Shaping a nanobody against an acyl-CoA thioesterase

An arginine sits on a loop of our target, an acyl-CoA thioesterase from Bacteroidota, bringing a positive charge right up to a hydrophobic run of leucine, valine, leucine and tyrosine. Our binder, a nanobody, is modelled against this loop and its neighbours. Every structure and every effect on binding here comes from computation, not experiment.

The target sequence: MNKLTESKQILIRFSEVDSMSIVWHGSYVQYFEDAREAFGRKYGLTYQTYFDNGYYAPLVDMKFEFKHPLEYGDTARIEIEYIPVEAAKVIFQYRIYREKDNKLAATGSTIQVFLDSQYRLVLYSPEFYTEWKKKNNVL

The starting nanobody: QVQLQESGGGLVEAGGSLRLSCLGSGLSGSIDVMGWFRQAPGKEREFVASIYIYDGSTNYADSVKGRFTISRDNAKNTVYLQMSSLKPEDTAVYYCAGIVDLILDVWGQGTQVTVSS

This is the structural model for those sequences.
Amino acid sequence: MNKLTESKQILIRFSEVDSMSIVWHGSYVQYFEDAREAFGRKYGLTYQTYFDNGYYAPLVDMKFEFKHPLEYGDTARIEIEYIPVEAAKVIFQYRIYREKDNKLAATGSTIQVFLDSQYRLVLYSPEFYTEWKKKNNVL
Amino acid sequence: QVQLQESGGGLVEAGGSLRLSCLGSGLSGSIDVMGWFRQAPGKEREFVASIYIYDGSTNYADSVKGRFTISRDNAKNTVYLQMSSLKPEDTAVYYCAGIVDLILDVWGQGTQVTVSS
Repeated sequence: MNKLTESKQILIRFSEVDSMSIVWHGSYVQYFEDAREAFGRKYGLTYQTYFDNGYYAPLVDMKFEFKHPLEYGDTARIEIEYIPVEAAKVIFQYRIYREKDNKLAATGSTIQVFLDSQYRLVLYSPEFYTEWKKKNNVL
Repeated sequence: QVQLQESGGGLVEAGGSLRLSCLGSGLSGSIDVMGWFRQAPGKEREFVASIYIYDGSTNYADSVKGRFTISRDNAKNTVYLQMSSLKPEDTAVYYCAGIVDLILDVWGQGTQVTVSS
């Protein structure tokens, strides 16, 4: 079974920090989204992929653990990993490292479910997703 | 805690009928969708049918359309799978499944259905 990962660099901007020059928690939501987009482009699992097959894949859960603060001027690296699951869900785990010393700054996870074109939660795995899992050897 | 318990499995002749039941407990009213999967010997588990709590709409795998009917009694938190025109290839362990609070996948223990030729 393959381990599907992607990595993306983050440059911390002044607008992303609080009054203590530390990245505020809301900025991490955007970092996770950027990682999912990079992953999706690399492996062919994008929001356009879902839409083209008649589905939506909204987030229904996000978790964060903040291990070490990131500061204005830091450069960070976010790593995303796809977590295989039999259920009709898309699960990712995330790790954010401070680049200069590879210190683990944060971790987290997200869960997406599938809705059909009428916005109804589906119990079955969409056929395109089952095929995607087989193609990437994560079934 | 949410639990799903199947019943109604057994041995039946080809062409016969059988009704499976799935009783949900522990989180009445929080289940978004319920349904059935099956696993034949040496095969991957496959979707059979589902029913949405809110409006009762249904989905069926192509292999069972026209032969199986899924229904629900909301007052009893029970989902039924009426199986008709049964074939030997319907032989499998049938699992009840549901999604609670959009996130939690819940599975029953399974019930054996054996269709003799």

Numbering runs sequentially along each chain, with no antibody scheme. The arginine is target R120, which forms a salt bridge with D55 in CDR2, the binder's second recognition loop. Target L121 and L123 meet binder side chains including V33, F37, Y52 and I99. On another loop, target K89 pairs with binder D105 and hydrogen bonds to the backbone of binder I103. Each variant is built from the best design so far, the parent sequence, and compared with it.

1. Do G35M and D105Q together weaken the interaction with the target? Yes, the predicted interaction is far weaker. In the parent sequence, G35 of CDR1 just grazes target L123, while D105 of CDR3 rests on target A87 and pairs with K89. The variant cannot be placed reliably on the target. Methionine may crowd a tight spot, and glutamine gives up the negative charge, but we cannot divide the blame. Both changes are dropped.

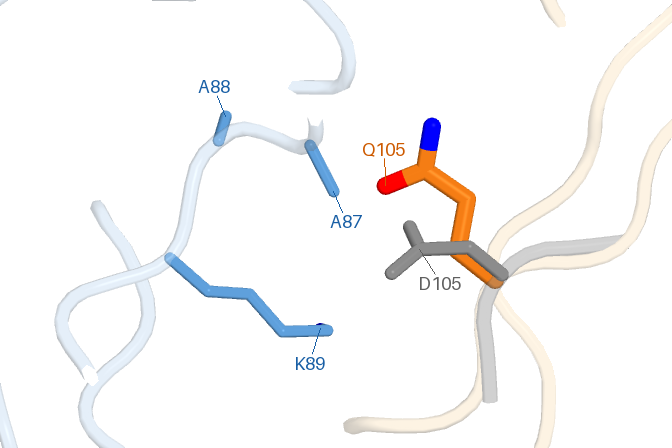
D105Q is laid onto the parent's pose near target A87, A88 and K89, with the old side chain gray, the new one orange and the target's residues blue. Here and below, any dashes link polar atoms that lie close in one sampled model; the text goes by what most predictions agree on, which may be fewer bonds.

2. What are I99M and L102G likely to do to binding? Diminish it greatly, by the prediction. In the parent's CDR3, I99 lies against target L121 and L123, and L102 against target V60. No dependable pose emerges for the variant. Methionine is more flexible than isoleucine, and glycine removes a side chain while freeing the backbone, so the loop may lose its shape. The parent sequence stays.

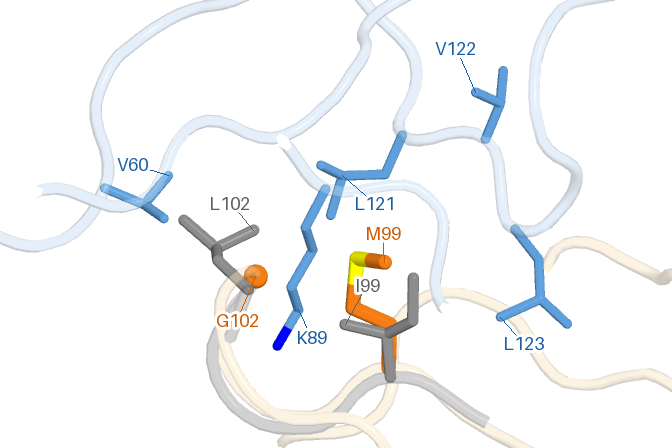
I99M and L102G are shown with target V60, K89, L121 and L123.

3. Is it true, as a colleague of mine thinks, that the variant with D32G and D55Q binds more poorly than the parent sequence? Yes, it is predicted to bind much more poorly. Binder D32 had touched target L121, and binder D55 had paired with target R120. Now the placement is uncertain. Glutamine cannot form that salt bridge, though a glycine in CDR1 could also be costly. We keep neither change.

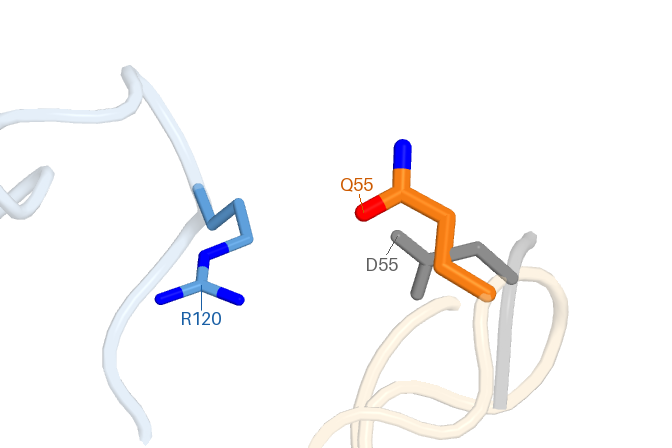
D55Q is shown beside target R120.

4. Do A97I and I99M weaken the interaction? Yes, the computed interaction is weaker. In the parent's CDR3, A97 only brushes target L123, while I99 covers both that leucine and target L121. The variant has no trustworthy pose to inspect. Perhaps isoleucine is too bulky at position 97, or methionine fits the leucines less well. Both changes are set aside.

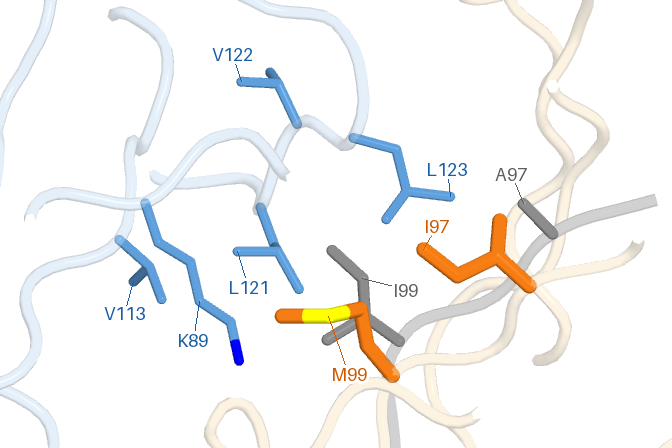
A97I and I99M appear with target K89, V113, L121 and L123.

5. What should we expect from D55R and I99L? A large loss of predicted binding. The parent sequence has D55 paired with target R120 and I99 on the target leucines, whereas the variant settles into no clear position. An arginine facing an arginine should be repelled, which is a plausible cause, although leucine's different branching may matter too. We stay with the parent sequence.

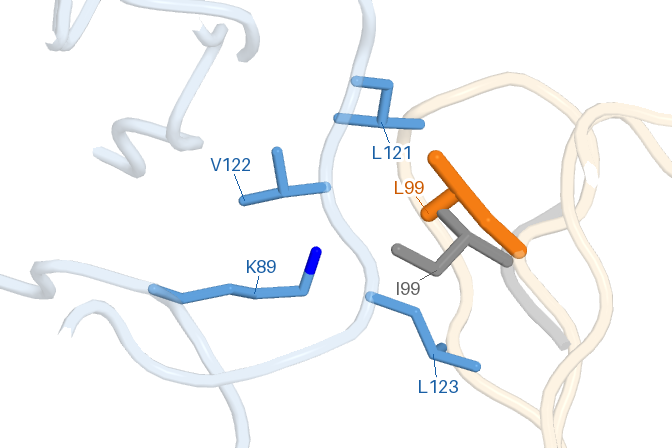
I99L is overlaid on the parent's pose near target K89, L121 and L123.

6. Would you agree with my colleague that V33I with Y54D makes a poorer binder? No, this variant is predicted to bind more strongly. In CDR2, Y54 had no lasting target contact, but D54 joins D55 in pairing with target R120. In CDR1, I33 lies on target L123 as valine did, with slightly more bulk. Elsewhere, binder D105 settles against target K89, and binder S57 loses its hydrogen bond to target R120. The added charge pairing, fuller packing or both may explain the gain. This variant becomes the parent sequence.

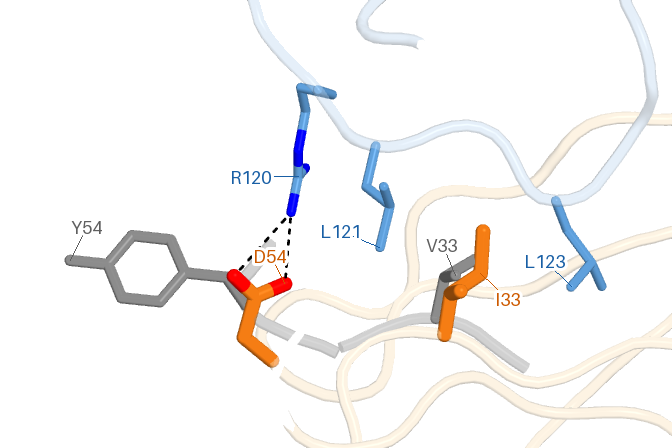
V33I and Y54D are shown with target R120, L121 and L123.

7. Does combining I99F with L102G weaken the interaction? Yes, severely, according to the prediction. In the parent sequence, I99 sits on the target leucines, and L102 lightly touches target V60, K89, V113 and L121. The variant yields no convincing pose. L102G has again accompanied a large loss, which casts suspicion on glycine there without isolating it. Neither change is retained.

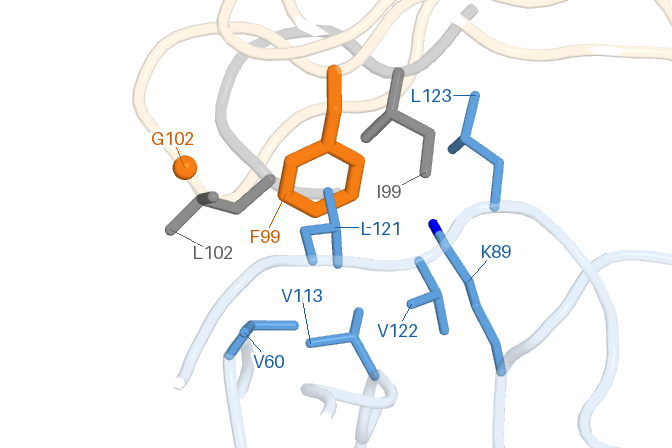
I99F and L102G appear among target V60, K89, V113, L121 and L123.

8. What are D54R and I99T likely to do? They lower predicted binding. Binder R54 makes no stable contact where aspartate had paired with target R120. The smaller, more polar T99 still reaches target L121 but no longer L123. Packing also lapses between binder D32 and target L121, binder R45 and target E86, and binder D105 and target A87. Lost charge pairing and thinner hydrophobic cover could both contribute, and the parent sequence stands.

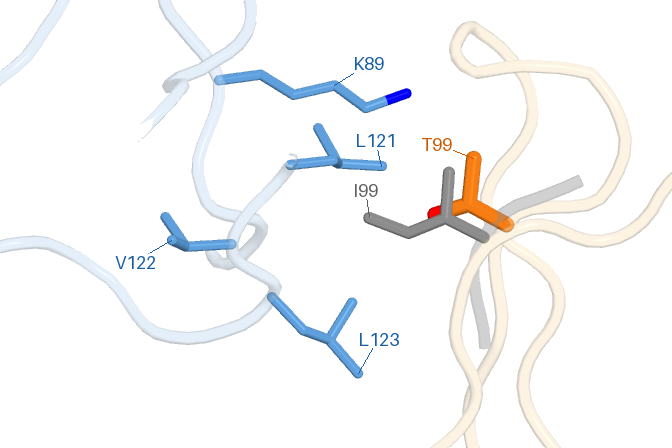
I99T is shown with target K89, L121 and L123.

9. My colleague suspects that V100I with I103L binds more poorly than the parent sequence. Is that so? No, predicted binding is comparable. Binder position 100 has no steady contact with either side chain. At position 103, packing shifts from target V60 to target D61 and I111, while the hydrogen bond to target K89 survives. That bond uses the binder's backbone, which may be why a similar side chain is tolerated. Without a gain, the changes are not kept.

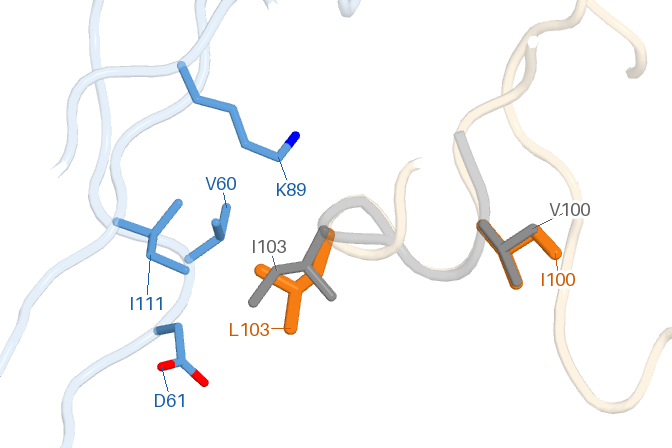
V100I and I103L are shown with target V60, D61, K89 and I111.

10. Do S57G and I99F weaken the interaction? No, the modelled interaction tightens. Binder F99 keeps isoleucine's contacts with target L121 and L123 and also reaches target K89, while framework W107 comes to rest on target A87. Binder S57 had only skimmed target R120, and glycine makes no steady contact. The broad ring plausibly spans the leucines and the lysine's hydrocarbon stem, though S57G may help too. In hindsight, L102G looks the likelier culprit in variant 7. Both changes enter the parent sequence.

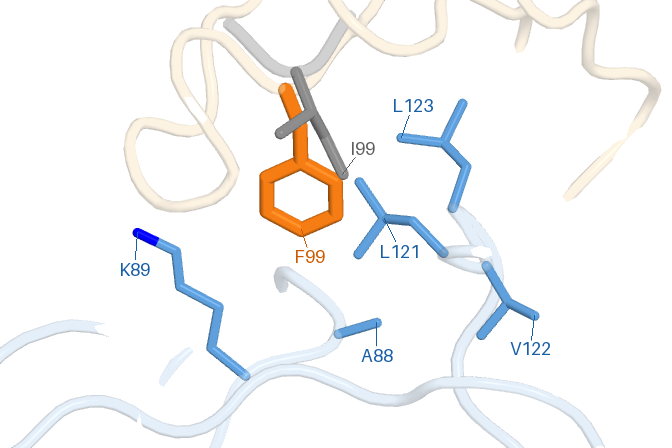
I99F appears with target A88, K89, L121 and L123.

11. What will Y52Q and L102H do to binding? Next to nothing, the prediction says. Binder Q52 keeps the hydrogen bond to the backbone of target L121 but lacks tyrosine's packing on target R120 and L121. Binder H102 grazes target V60, V113 and L121, just as leucine did. Binder D54 also loses its salt bridge, and binder W107 leaves target A87. The contacts do not explain why these losses cost so little. The parent sequence is unchanged.

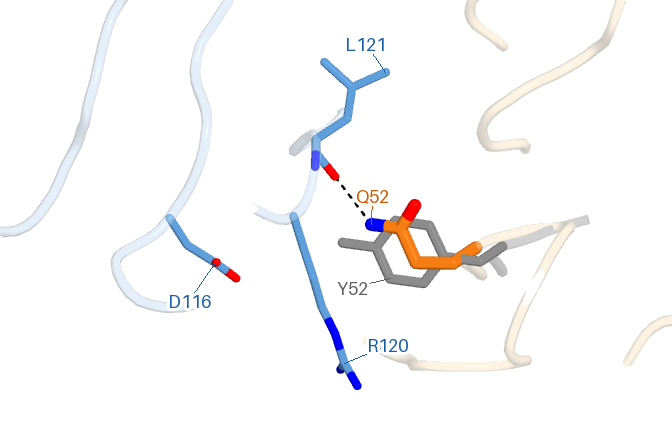
Y52Q is shown with target D116, R120 and L121.

12. Is the variant with D32R and G35R a poorer binder, as my colleague supposes? Yes, it is predicted to be far poorer. In the parent's CDR1, D32 leans on target L121 and G35 scarcely reaches target L123. With the arginines, no reliable arrangement is found. Long, positive side chains probably suit neither this hydrophobic patch nor the nearby target R120. We discard both.

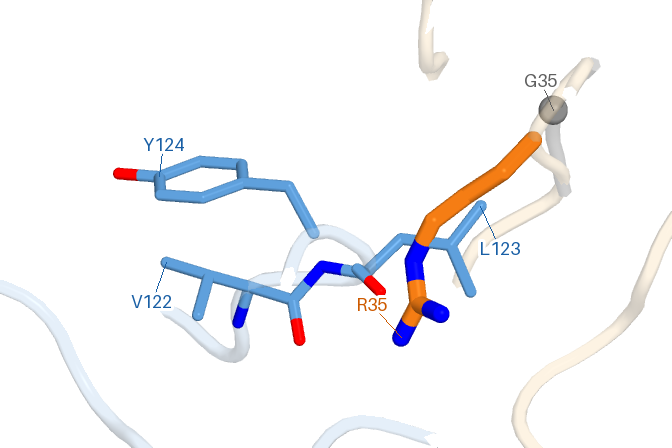
G35R is laid onto the parent's pose beside target V122, L123 and Y124.

13. Do D55E and F99L weaken the interaction? Yes, the predicted weakening is large. Binder E55 still pairs with target R120, but its neighbour D54 no longer does. Binder L99 holds the target leucines yet loses target K89, and binder D105 and W107 both come off target A87. The longer acid may disturb the arrangement around the arginine, and leucine may lack the ring's reach. Neither change goes forward.

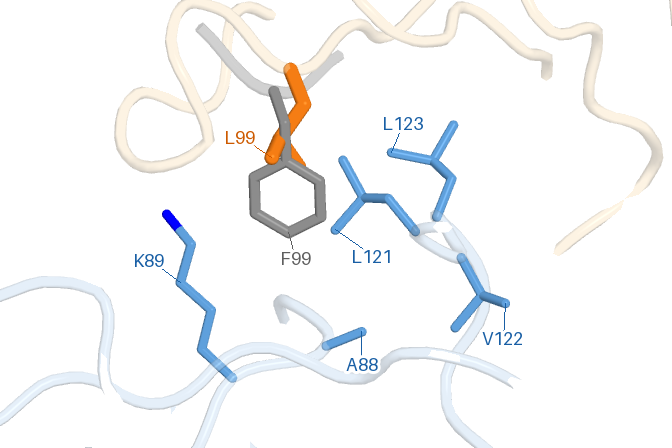
F99L is shown with target A88, K89, L121 and L123.

14. What are I53W and L104R likely to do to binding? Enhance it, according to the computation. Position 53 in CDR2 has no steady target contact before or after. In CDR3, L104 had brushed target K89, and R104 makes no lasting contact. Framework R45 even stops packing against target E86. The contacts do not account for this gain, and an effect on loop shape is only a guess. Both changes join the parent sequence.

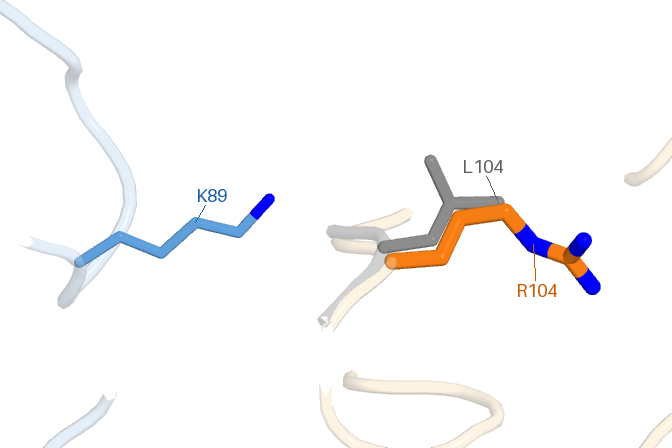
L104R is shown near target K89.

15. My colleague expects D55E with I103G to bind more poorly than the parent sequence. Does it? Yes, predicted binding falls steeply. Binder I103 had lain against target V60 and D61, its backbone bonded to target K89, whereas G103 merely grazes V60. Binder E55 keeps its bridge to target R120, but once again D54 loses its own. Binder D32 leaves target L121, binder F47 gains target L123, and binder E44 trades a salt bridge with target K134 for contact with the like-charged target E86. The interface appears to shift, and either change could be responsible. Both are dropped.

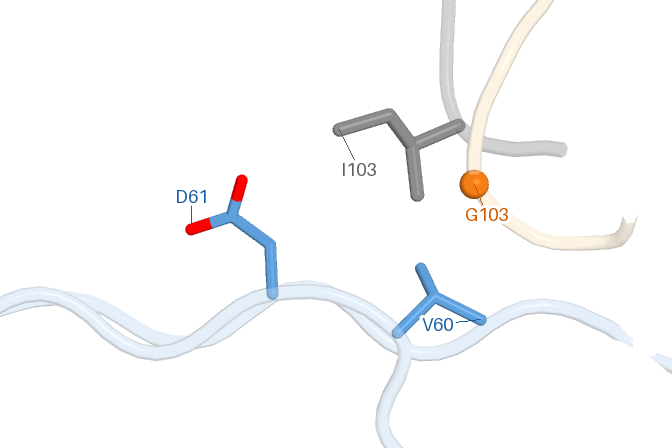
I103G appears with target V60 and D61.

16. Do V100L and I103L weaken the interaction? No, the predicted interaction is essentially unaffected. Binder position 100 still has no steady partner. Like isoleucine, binder L103 rests on target V60 and D61 and keeps the backbone bond to target K89, although binder D105 stops packing against that lysine. Leucine again seems a fair substitute, and we keep the parent sequence.

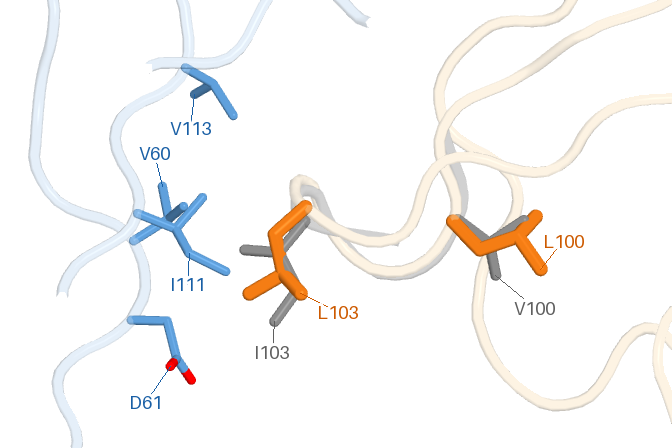
V100L and I103L are shown with target V60, D61, I111 and V113.

The best design is variant 14, which carries V33I, I53W, Y54D, S57G, I99F and L104R. It is predicted to bind far better than the starting nanobody, and its interface is modelled with confidence.

Its sequence: QVQLQESGGGLVEAGGSLRLSCLGSGLSGSIDIMGWFRQAPGKEREFVASIYWDDGGTNYADSVKGRFTISRDNAKNTVYLQMSSLKPEDTAVYYCAGFVDLIRDVWGQGTQVTVSS

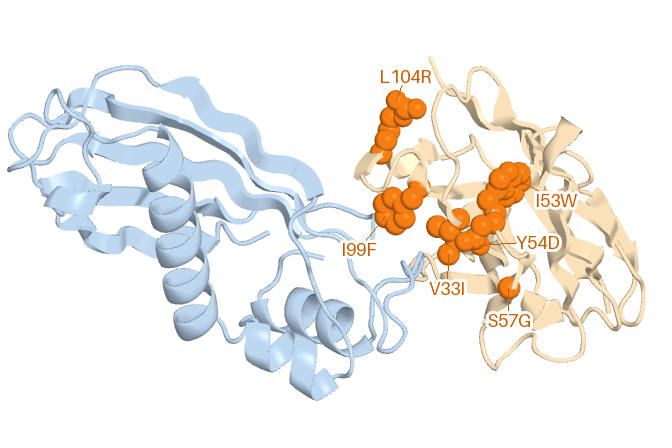
The whole final complex is shown with the target pale blue, the binder pale orange and the side chains that differ from the start as orange spheres.

So what does this target want from a binder? Changes always came in pairs, so lessons about single positions are inferences. The predictions favor hydrophobic cover over target L121 and L123, supplied by binder I33, F37, Y52 and a phenylalanine at 99 that also reaches target K89. They favor short acids facing the target's positive charges: aspartates at binder 54 and 55 for R120, and at 105 for K89. At binder 103, they favor isoleucine or leucine near target V60 and D61, with the backbone bonded to K89. The framework completes the interface, with binder E44, F47 and W107 meeting target K134, Y124 and A87 respectively.

The predictions disfavor variants with glycine at binder 102 or 103, bulky residues at 35, methionine, leucine or threonine at 99, or arginine at 54 or 55. Above all, they favor leaving binder D55 alone, since every variant that replaces it, even with glutamate, is predicted to bind far more weakly.